# Fitting an antibody to an HMA domain

The site on this HMA domain-containing protein poses a mixed chemical problem. Its helices and loops present a histidine, a lysine, cysteines and acidic residues among small alanines and glycines. A binder must accommodate both charges while finding enough surface to rest against.

Target: MDGHGNTHRTGARPMSTTVFAVDGMSCGHCEKTVSAGLAVLPGVTAVTADAKAGRVTVTGDVDEAGVRAAVDEAGFVLTGRV

Starting antibody Fv: VH: QVQLQESGPGLVKPSETLSLTCTVSGFIISLNAVHWVRQAPGKGLEWLGVIYGLTVTDYNTPFTSRLTISVDTSKNQFSLKLSSVTAADTAVYYCARFFEGALAHWGQGTLVTVSS VL: EIVLTQSPDFQSVTPKEKVTITCRASQSVGSDLHWYQQKPDQSPKLLIKHASTLESGIPSRFSGSGSGTDFTLTINSLEAEDAATYYCQQAWNDLATFGQGTKLEIK

The two are predicted to dock like this:
């Protein structure tokens, strides 16, 4: 029973989804490069990169600094959260 | 300083497997994509395939049954294996790093001759 | 498969003249069109990325333009060292492709 004030961290961790704005992706290979790189980061369970929208969606317990470093390594620019 | 260098045997017999390595430095393998490109003597550039990070690959259609691209992070190496080779597979083979959406950094290339 | 067709296949050119090379894609690649220079016995070298962005260290006499299916590489005031083969390339979808190449020779 986790309905109210009697909670502590004993159950499943909430899954979170964060959307990042990313500049410089122009192609499907760009999308796959970013998504494959982010998928190996600790805490990440799913990644979708959308070059047309300039967005990367990350599911999991994600560190923005780690995401930025991975995006920079591929030659793109993380510009913020959406 | 990004560097890529292809290596492997210069001569491979027909029907055998061509096996090459691309030793890299100056970038993080798991966060990058490396492409393989070849060029038969006197011909143009032919894209073979790509590995994104550690495991995700795409192969050019004529090569899907014969080509394997993989990585060994402990050696900072990418590998290419092309099975059942013929004289048509004689070429200079390049590895190249995908950066900023284009093939920005290239190895020097290594010639592989398929001959009995 | 996205086929890239370059024109011309070969051109003999005079130094200081303007040279134009075209690349046509069989379907739209947006701006995902890149140009490479290859001199004899050398690896390809990236010149222009994303149709029009000059790669660092490339002389400003090189420029690119176009989007969708029609792209152009221009060399303003050709120099002797520009004798090479030029390739366009796209990575728009899963299968990257190169054009067949355009060879420039100096008269």
């Amino acid at each position: 029973m986790d309905g109210h004030g009697n909670t502590h961290r004993t159950g499943a961790r909430p899954m979170s989804t964060t959307v990042f704005a990313v500049d410089g992706m122009s192609c499907g290979h760009c999308e796959k490069t970013v998504s494959a790189g982010l998928a190996v980061l600790p805490g990440v369970t799913a990644v979708t990169a959308d070059a047309k929208a300039g967005r990367v969606t990350v599911t999991g317990d994600v560190d923005e600094a780690g995401v930025r470093a991975a995006v920079d390594e591929a030659g793109f620019v993380l510009t913020g959260r959406v | 300083q990004v560097q890529l260098q292809e290596s492997g045997p210069g001569l491979v017999k027909p029907s055998e497997t061509l096996s090459l390595t691309c030793t890299v430095s100056g970038f993080i393998i798991s966060l990058n994509a490396v492409h393989w490109v070849r060029q038969a003597p006197g011909k143009g550039l032919e894209w073979l395939g790509v590995i994104y990070g550690l495991t995700v690959t795409d192969y050019n259609t004529p090569f899907t049954s014969r080509l394997t691209i993989s990585v060994d992070t402990s050696k900072n190496q990418f590998s290419l294996k092309l099975s059942s080779v013929t004289a048509a597979d004689t070429a200079v083979y390049y590895c190249a790093r995908f950066f900023e959406g284009a093939l920005a950094h290239w190895g020097q290339g290594t010639l592989v001759t398929v001959s009995s | 498969e996205i086929v890239l067709t370059q024109s011309p296949d070969f051109q003999s050119v005079t130094p200081k003249e303007k040279v134009t090379i075209t690349c046509r894609a069989s379907q739209s690649v947006g701006s995902d069109l890149h140009w490479y220079q290859q001199k004899p016995d050398q690896s390809p070298k990236l010149l222009i990325k994303h149709a029009s962005t000059l790669e660092s260290g490339i002389p400003s006499r090189f420029s690119g333009s176009g989007s969708g299916t029609d792209f152009t590489l221009t060399i303003n005031s050709l120099e002797a060292e520009d004798a090479a083969t030029y390739y366009c390339q796209q990575a728009w979808n899963d299968l990257a492709t190169f054009g067949q190449g355009t060879k420039l020779e100096i008269k």

All structures here are predicted, and every binding outcome is computed from them rather than measured. H: and L: mark the binder's heavy and light chains, target residues have no prefix, and numbering is sequential along each chain. Each step alters the parent, the best design so far.

## The heavy chain and the target helices

Problem 1. H:His35, in the binding loop CDR-H1, rests against His29. State whether H:His35Met is favourable or unfavourable for binding.

Solution. Unfavourable, by prediction, so the parent stays. Methionine finds no steady contact. H:Trp47 also loses His29, H:Ala33 loses Thr33, and H:Arg97 loses its hydrogen bond to the Glu73 backbone, suggesting that the binder's histidine helps seat its neighbours.

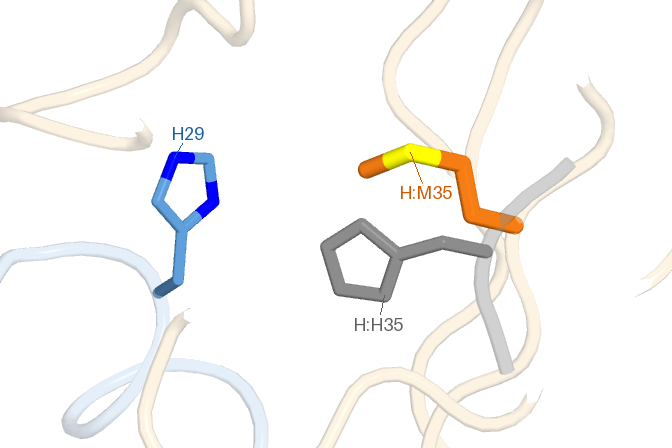
H:His35Met beside His29, with the old side chain gray, the new one orange and target residues blue. These views use one predicted model apiece and draw its polar contacts as dashes; the discussion ignores those that don't recur across predictions.

Problem 2. H:Leu31 in CDR-H1 touches Gly37, Ala70 and Glu73. H:Tyr52 in CDR-H2 hydrogen-bonds to His29 and lies across His29, Lys32 and Thr33. Predict how H:Leu31Asn with H:Tyr52Asp shifts affinity.

Solution. Downward; predicted affinity drops sharply, and the pair is discarded. No reliable bound arrangement emerges. Shorter, polar side chains probably sacrifice packing, but the swaps' effects cannot be separated.

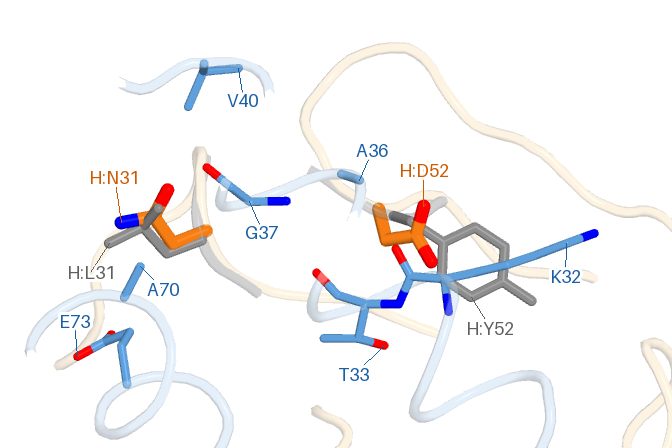
H:Leu31Asn and H:Tyr52Asp laid onto the parent's pose, near Lys32, Thr33, Gly37, Ala70 and Glu73.

Problem 3. H:Tyr52Gln alone replaces the ring covering His29, Lys32 and Thr33. Should we worry about binding?

Solution. Yes, it is predicted to worsen greatly, so tyrosine stays. Glutamine touches Lys32 and hydrogen-bonds to Thr33 but loses His29, although L:Ala91 gains a backbone bond there. New hydrogen bonds apparently cannot replace the ring's broad packing.

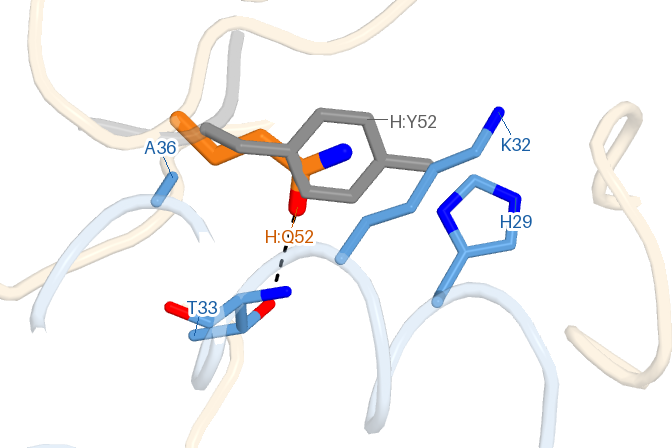
H:Tyr52Gln with His29, Lys32, Thr33 and Ala36.

Problem 4. H:Ala33 in CDR-H1 sits against Thr33. Say whether H:Ala33Lys hurts or helps binding.

Solution. It hurts badly in the model and is rejected. The binder can no longer be placed with confidence, plausibly because a long, charged side chain cannot fit where a methyl group does.

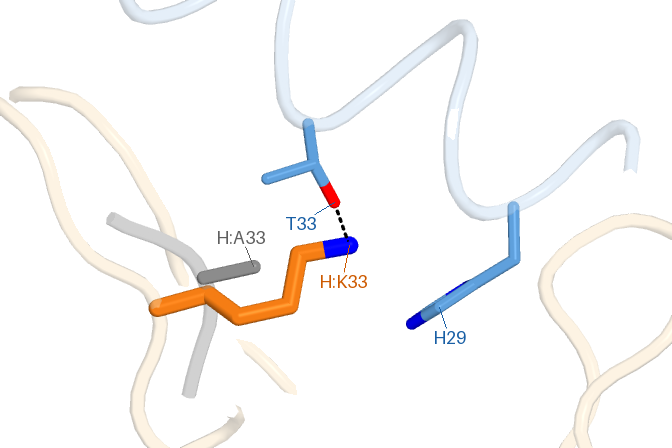
H:Ala33Lys with His29 and Thr33.

## The loops around Ser26 and Gly75

Problem 5. L:Asp32 in CDR-L1 hydrogen-bonds to Ser26 and touches Cys27. Does L:Asp32Gly leave binding unchanged?

Solution. Yes, predicted binding is about the same, and the parent stays. Glycine keeps neither contact, so aspartate's net contribution appears small.

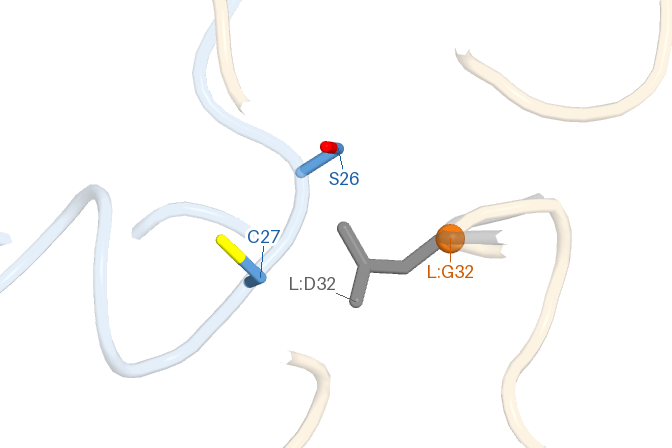
L:Asp32Gly with Ser26 and Cys27.

Problem 6. H:Phe99 in CDR-H3 covers Ala74 and Gly75, while L:Leu95 in CDR-L3 only grazes His29. Is H:Phe99Met with L:Leu95Ile favourable or unfavourable?

Solution. Strongly unfavourable, as computed; neither swap is kept. Isoleucine still grazes His29, methionine reaches only Gly75, and H:Glu100 loses its backbone bond to Ala74. The flat ring may brace CDR-H3 against the target, though the light-chain swap could share the blame.

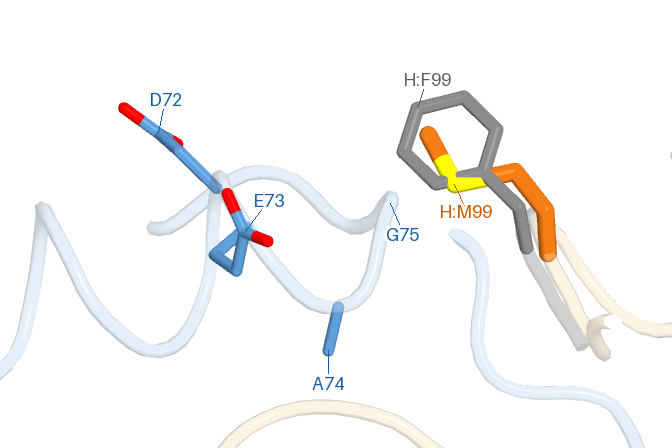
H:Phe99Met with Asp72, Glu73, Ala74 and Gly75.

Problem 7. H:Glu100 touches Gly75 and shares a backbone hydrogen bond with Ala74; L:Ala96 brushes His29. Predict how H:Glu100Asn with L:Ala96Arg shifts affinity.

Solution. Downward; affinity is expected to fall steeply, and the parent stays. The modelled complex is too uncertain to assign contacts. Bulky arginine might crowd His29, but neither swap is tested alone.

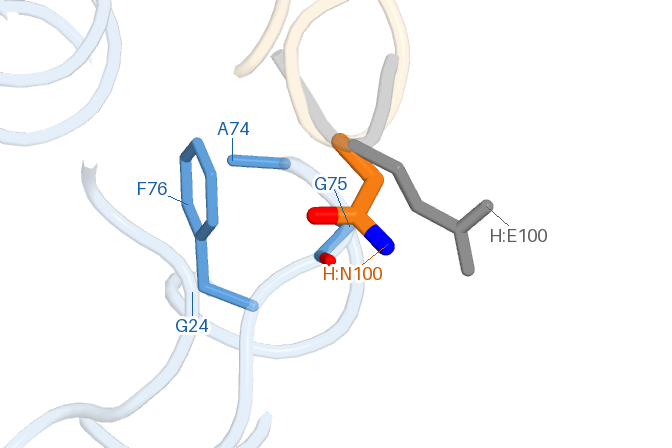
H:Glu100Asn with Gly24, Ala74, Gly75 and Phe76.

## CDR-L3 and CDR-H3

Problem 8. L:Ala91 touches His29, and the backbone of L:Asn93 hydrogen-bonds to it. Should we fear that L:Ala91Leu with L:Asn93Ser will wreck binding?

Solution. No, the pair is predicted to enhance it and enters the parent. Both His29 contacts persist, H:Phe98 gains Thr33, and L:Trp92 loses a backbone bond to Gly28. Leucine may fill the space beside His29 more fully, although serine could also contribute.

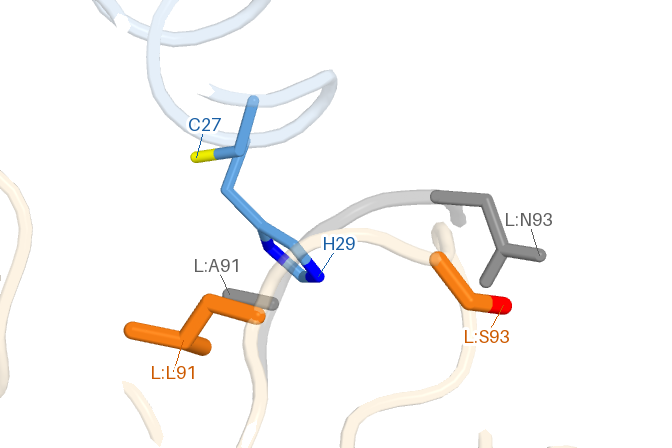
L:Ala91Leu and L:Asn93Ser with Cys27 and His29.

Problem 9. H:Glu100 still bonds to Ala74 through its backbone and touches Gly75. Say whether H:Glu100Ser hurts or helps.

Solution. It helps predicted binding and is carried forward. Serine keeps both contacts and adds a hydrogen bond to the Gly75 backbone, while L:His50 regains one to Ser26. The benefit may come from these bonds or simply from removing a long, negative side chain near the acidic Asp72 and Glu73.

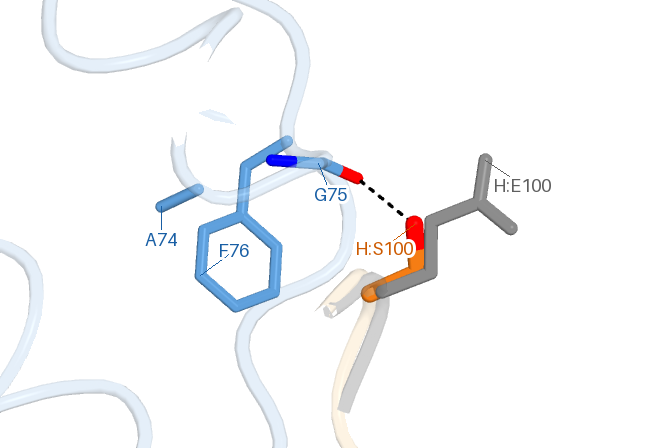
H:Glu100Ser with Ala74, Gly75 and Phe76.

Problem 10. L:Leu95 has no lasting target contact in this parent. Does L:Leu95Asp leave binding unchanged?

Solution. No, computed binding goes up, and the swap is kept. Aspartate makes no steady contact either, so the contacts do not explain the gain.

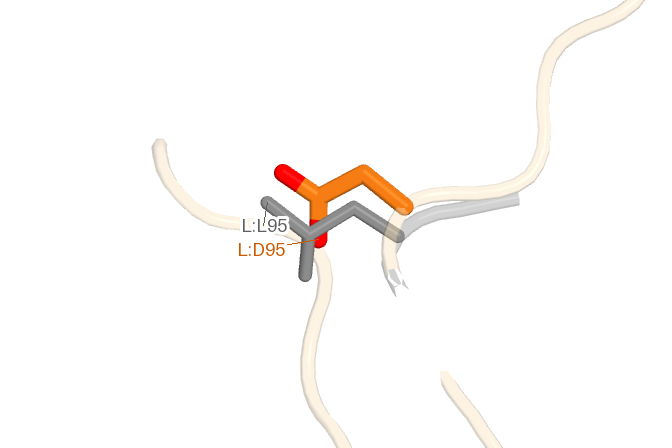
L:Leu95Asp, with no target residue close enough to draw.

## Around His29 and Lys32

Problem 11. L:Asp94 in CDR-L3 forms a salt bridge with Lys32, and its backbone hydrogen-bonds to His29. State whether L:Asp94Pro is favourable or unfavourable.

Solution. Neither; the prediction looks neutral, and the parent stays. The backbone bond survives and the salt bridge disappears. That bridge may add little, perhaps because H:Asp58 also pairs with Lys32.

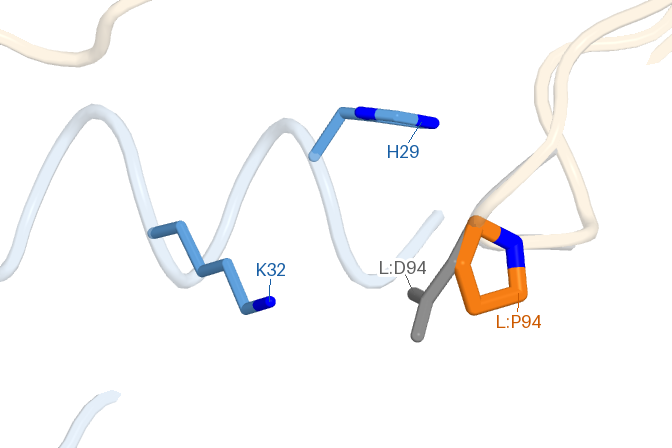
L:Asp94Pro with His29 and Lys32.

Problem 12. L:Asp94Ala trims the same partner of His29 and Lys32 to a methyl side chain. Which way does affinity shift?

Solution. Neither way; modelled affinity is about unchanged, and aspartate stays. Alanine keeps the backbone bond without the salt bridge, and H:His35 regains contact with His29. Proline's rigidity therefore seems unnecessary for tolerating the lost charge.

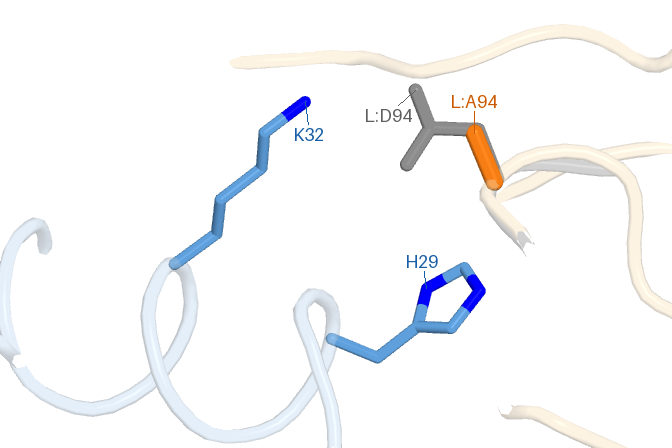
L:Asp94Ala with His29 and Lys32.

Problem 13. H:Tyr52 still spans His29, Lys32 and Thr33, hydrogen-bonding to His29. Is H:Tyr52Arg cause for concern?

Solution. Yes, binding is predicted to worsen, so tyrosine remains. Arginine hydrogen-bonds to His29 and Thr33 and lies against Lys32 and Thr33. Elsewhere, H:Phe98 reaches Phe76, L:Asp32 touches Cys27, and L:Leu91 gains a backbone bond to His29. Losing the ring against His29 and placing positive charge beside Lys32 probably outweigh these additions.

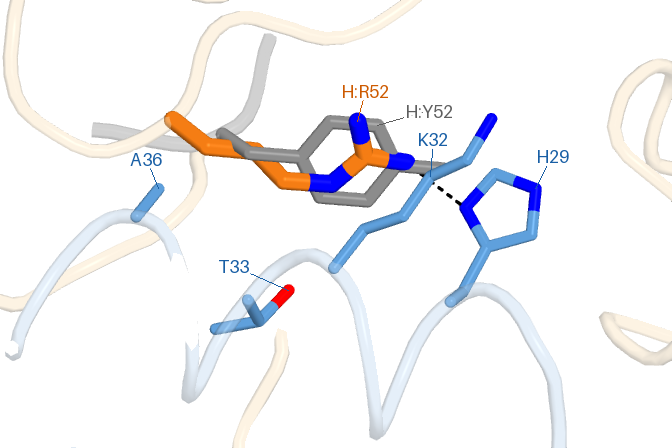
H:Tyr52Arg with His29, Lys32, Thr33 and Ala36.

Problem 14. L:Asp94Ser puts a hydroxyl in place of the carboxylate paired with Lys32. Say whether it hurts or helps.

Solution. Neither, by prediction, and the parent stays. The salt bridge goes while the backbone bond to His29 holds; H:His35 touches His29, and H:Asn32 loses its packing against Glu73. This position appears to work mainly through its backbone.

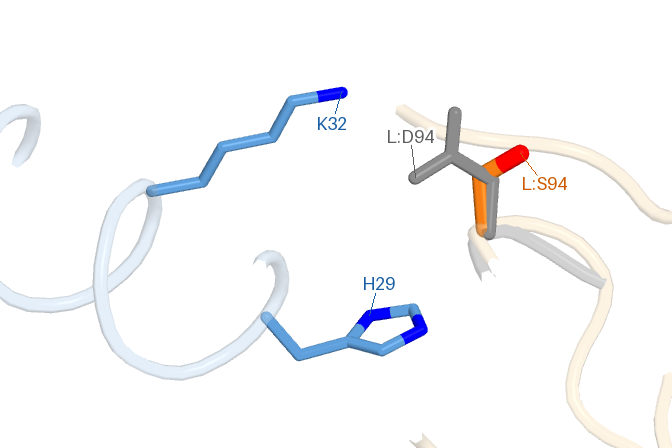
L:Asp94Ser with His29 and Lys32.

## The flanks of the site

Problem 15. H:Ile29 in CDR-H1 makes no consistent target contact, while L:Asp32 hydrogen-bonds to Ser26. Does H:Ile29Pro with L:Asp32Thr leave binding unchanged?

Solution. No, predicted binding goes up, and both swaps join the parent. Proline likewise lacks a steady contact. Threonine trades the Ser26 bond for packing against Cys27, L:His50 also releases Ser26, and H:Leu54 meets Val40. Better nonpolar packing or a stiffer CDR-H1 could be responsible, but neither swap can be credited alone.

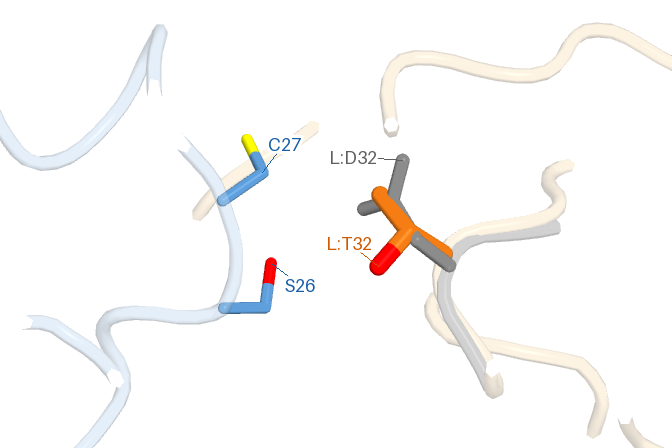
L:Asp32Thr with Ser26 and Cys27.

Problem 16. H:Ser100 touches Gly75 and hydrogen-bonds to the backbones of Ala74 and Gly75. State whether H:Ser100Gly is favourable or unfavourable.

Solution. Neither; it looks neutral in the model, and serine stays. Glycine keeps only the Ala74 bond, while L:Thr32 gains one to the Ser26 backbone. This suggests that serine's earlier advantage owes more to removing glutamate than to bonding with Gly75.

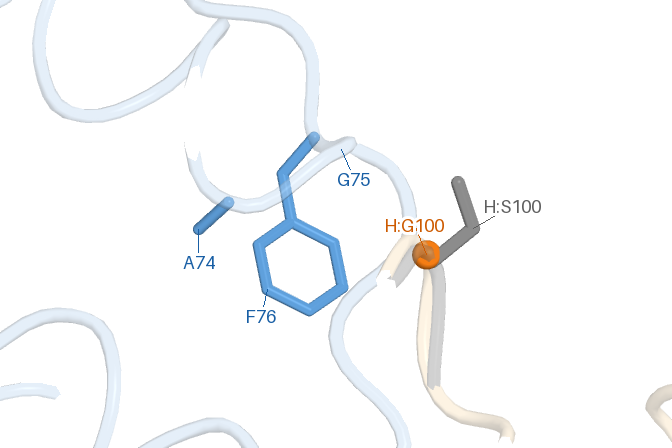
H:Ser100Gly with Ala74, Gly75 and Phe76.

## The whole interface

The best-ranked variant is that of step 15, carrying H:Ile29Pro, H:Glu100Ser, L:Asp32Thr, L:Ala91Leu, L:Asn93Ser and L:Leu95Asp. Its interface is modelled with confidence, and it is predicted to bind far better than the start.

Its sequence: VH: QVQLQESGPGLVKPSETLSLTCTVSGFIPSLNAVHWVRQAPGKGLEWLGVIYGLTVTDYNTPFTSRLTISVDTSKNQFSLKLSSVTAADTAVYYCARFFSGALAHWGQGTLVTVSS VL: EIVLTQSPDFQSVTPKEKVTITCRASQSVGSTLHWYQQKPDQSPKLLIKHASTLESGIPSRFSGSGSGTDFTLTINSLEAEDAATYYCQQLWSDDATFGQGTKLEIK

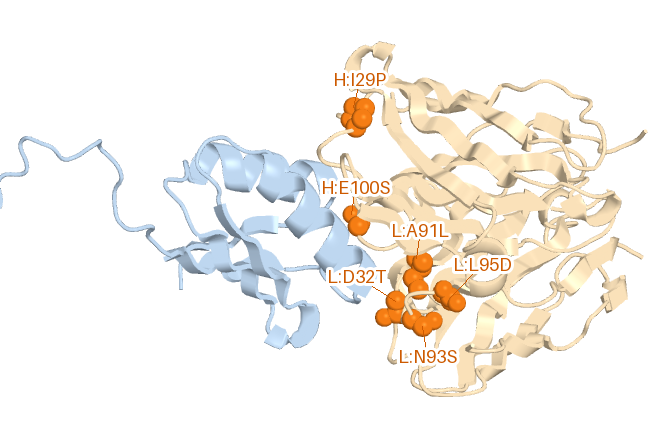
The final complex, with the target pale blue, the binder pale orange and side chains that differ from the start as orange spheres.

The predictions favour enclosing His29 with aromatic and nonpolar side chains: H:Trp47, H:Tyr52, H:Phe98 and L:Leu91. Tyrosine outranks every replacement tried for H:Tyr52, and nearby H:His35 and the small H:Ala33 are best retained. Around Glu73 to Gly75, H:Ile28, H:Leu31 and H:Phe99 supply packing, with hydrogen bonds from H:Asn32 and H:Arg97.

Where the backbone makes the bond, there is more freedom: H:Ser100 can be glycine, and L:Asp94 can be proline, alanine or serine. The predictions also favour L:Asp95 over leucine, for reasons unclear. They argue against restoring H:Glu100, putting a long, charged residue in place of H:Ala33, bringing positive charge up to Lys32, or trading aromatic packing on His29 for extra hydrogen bonds.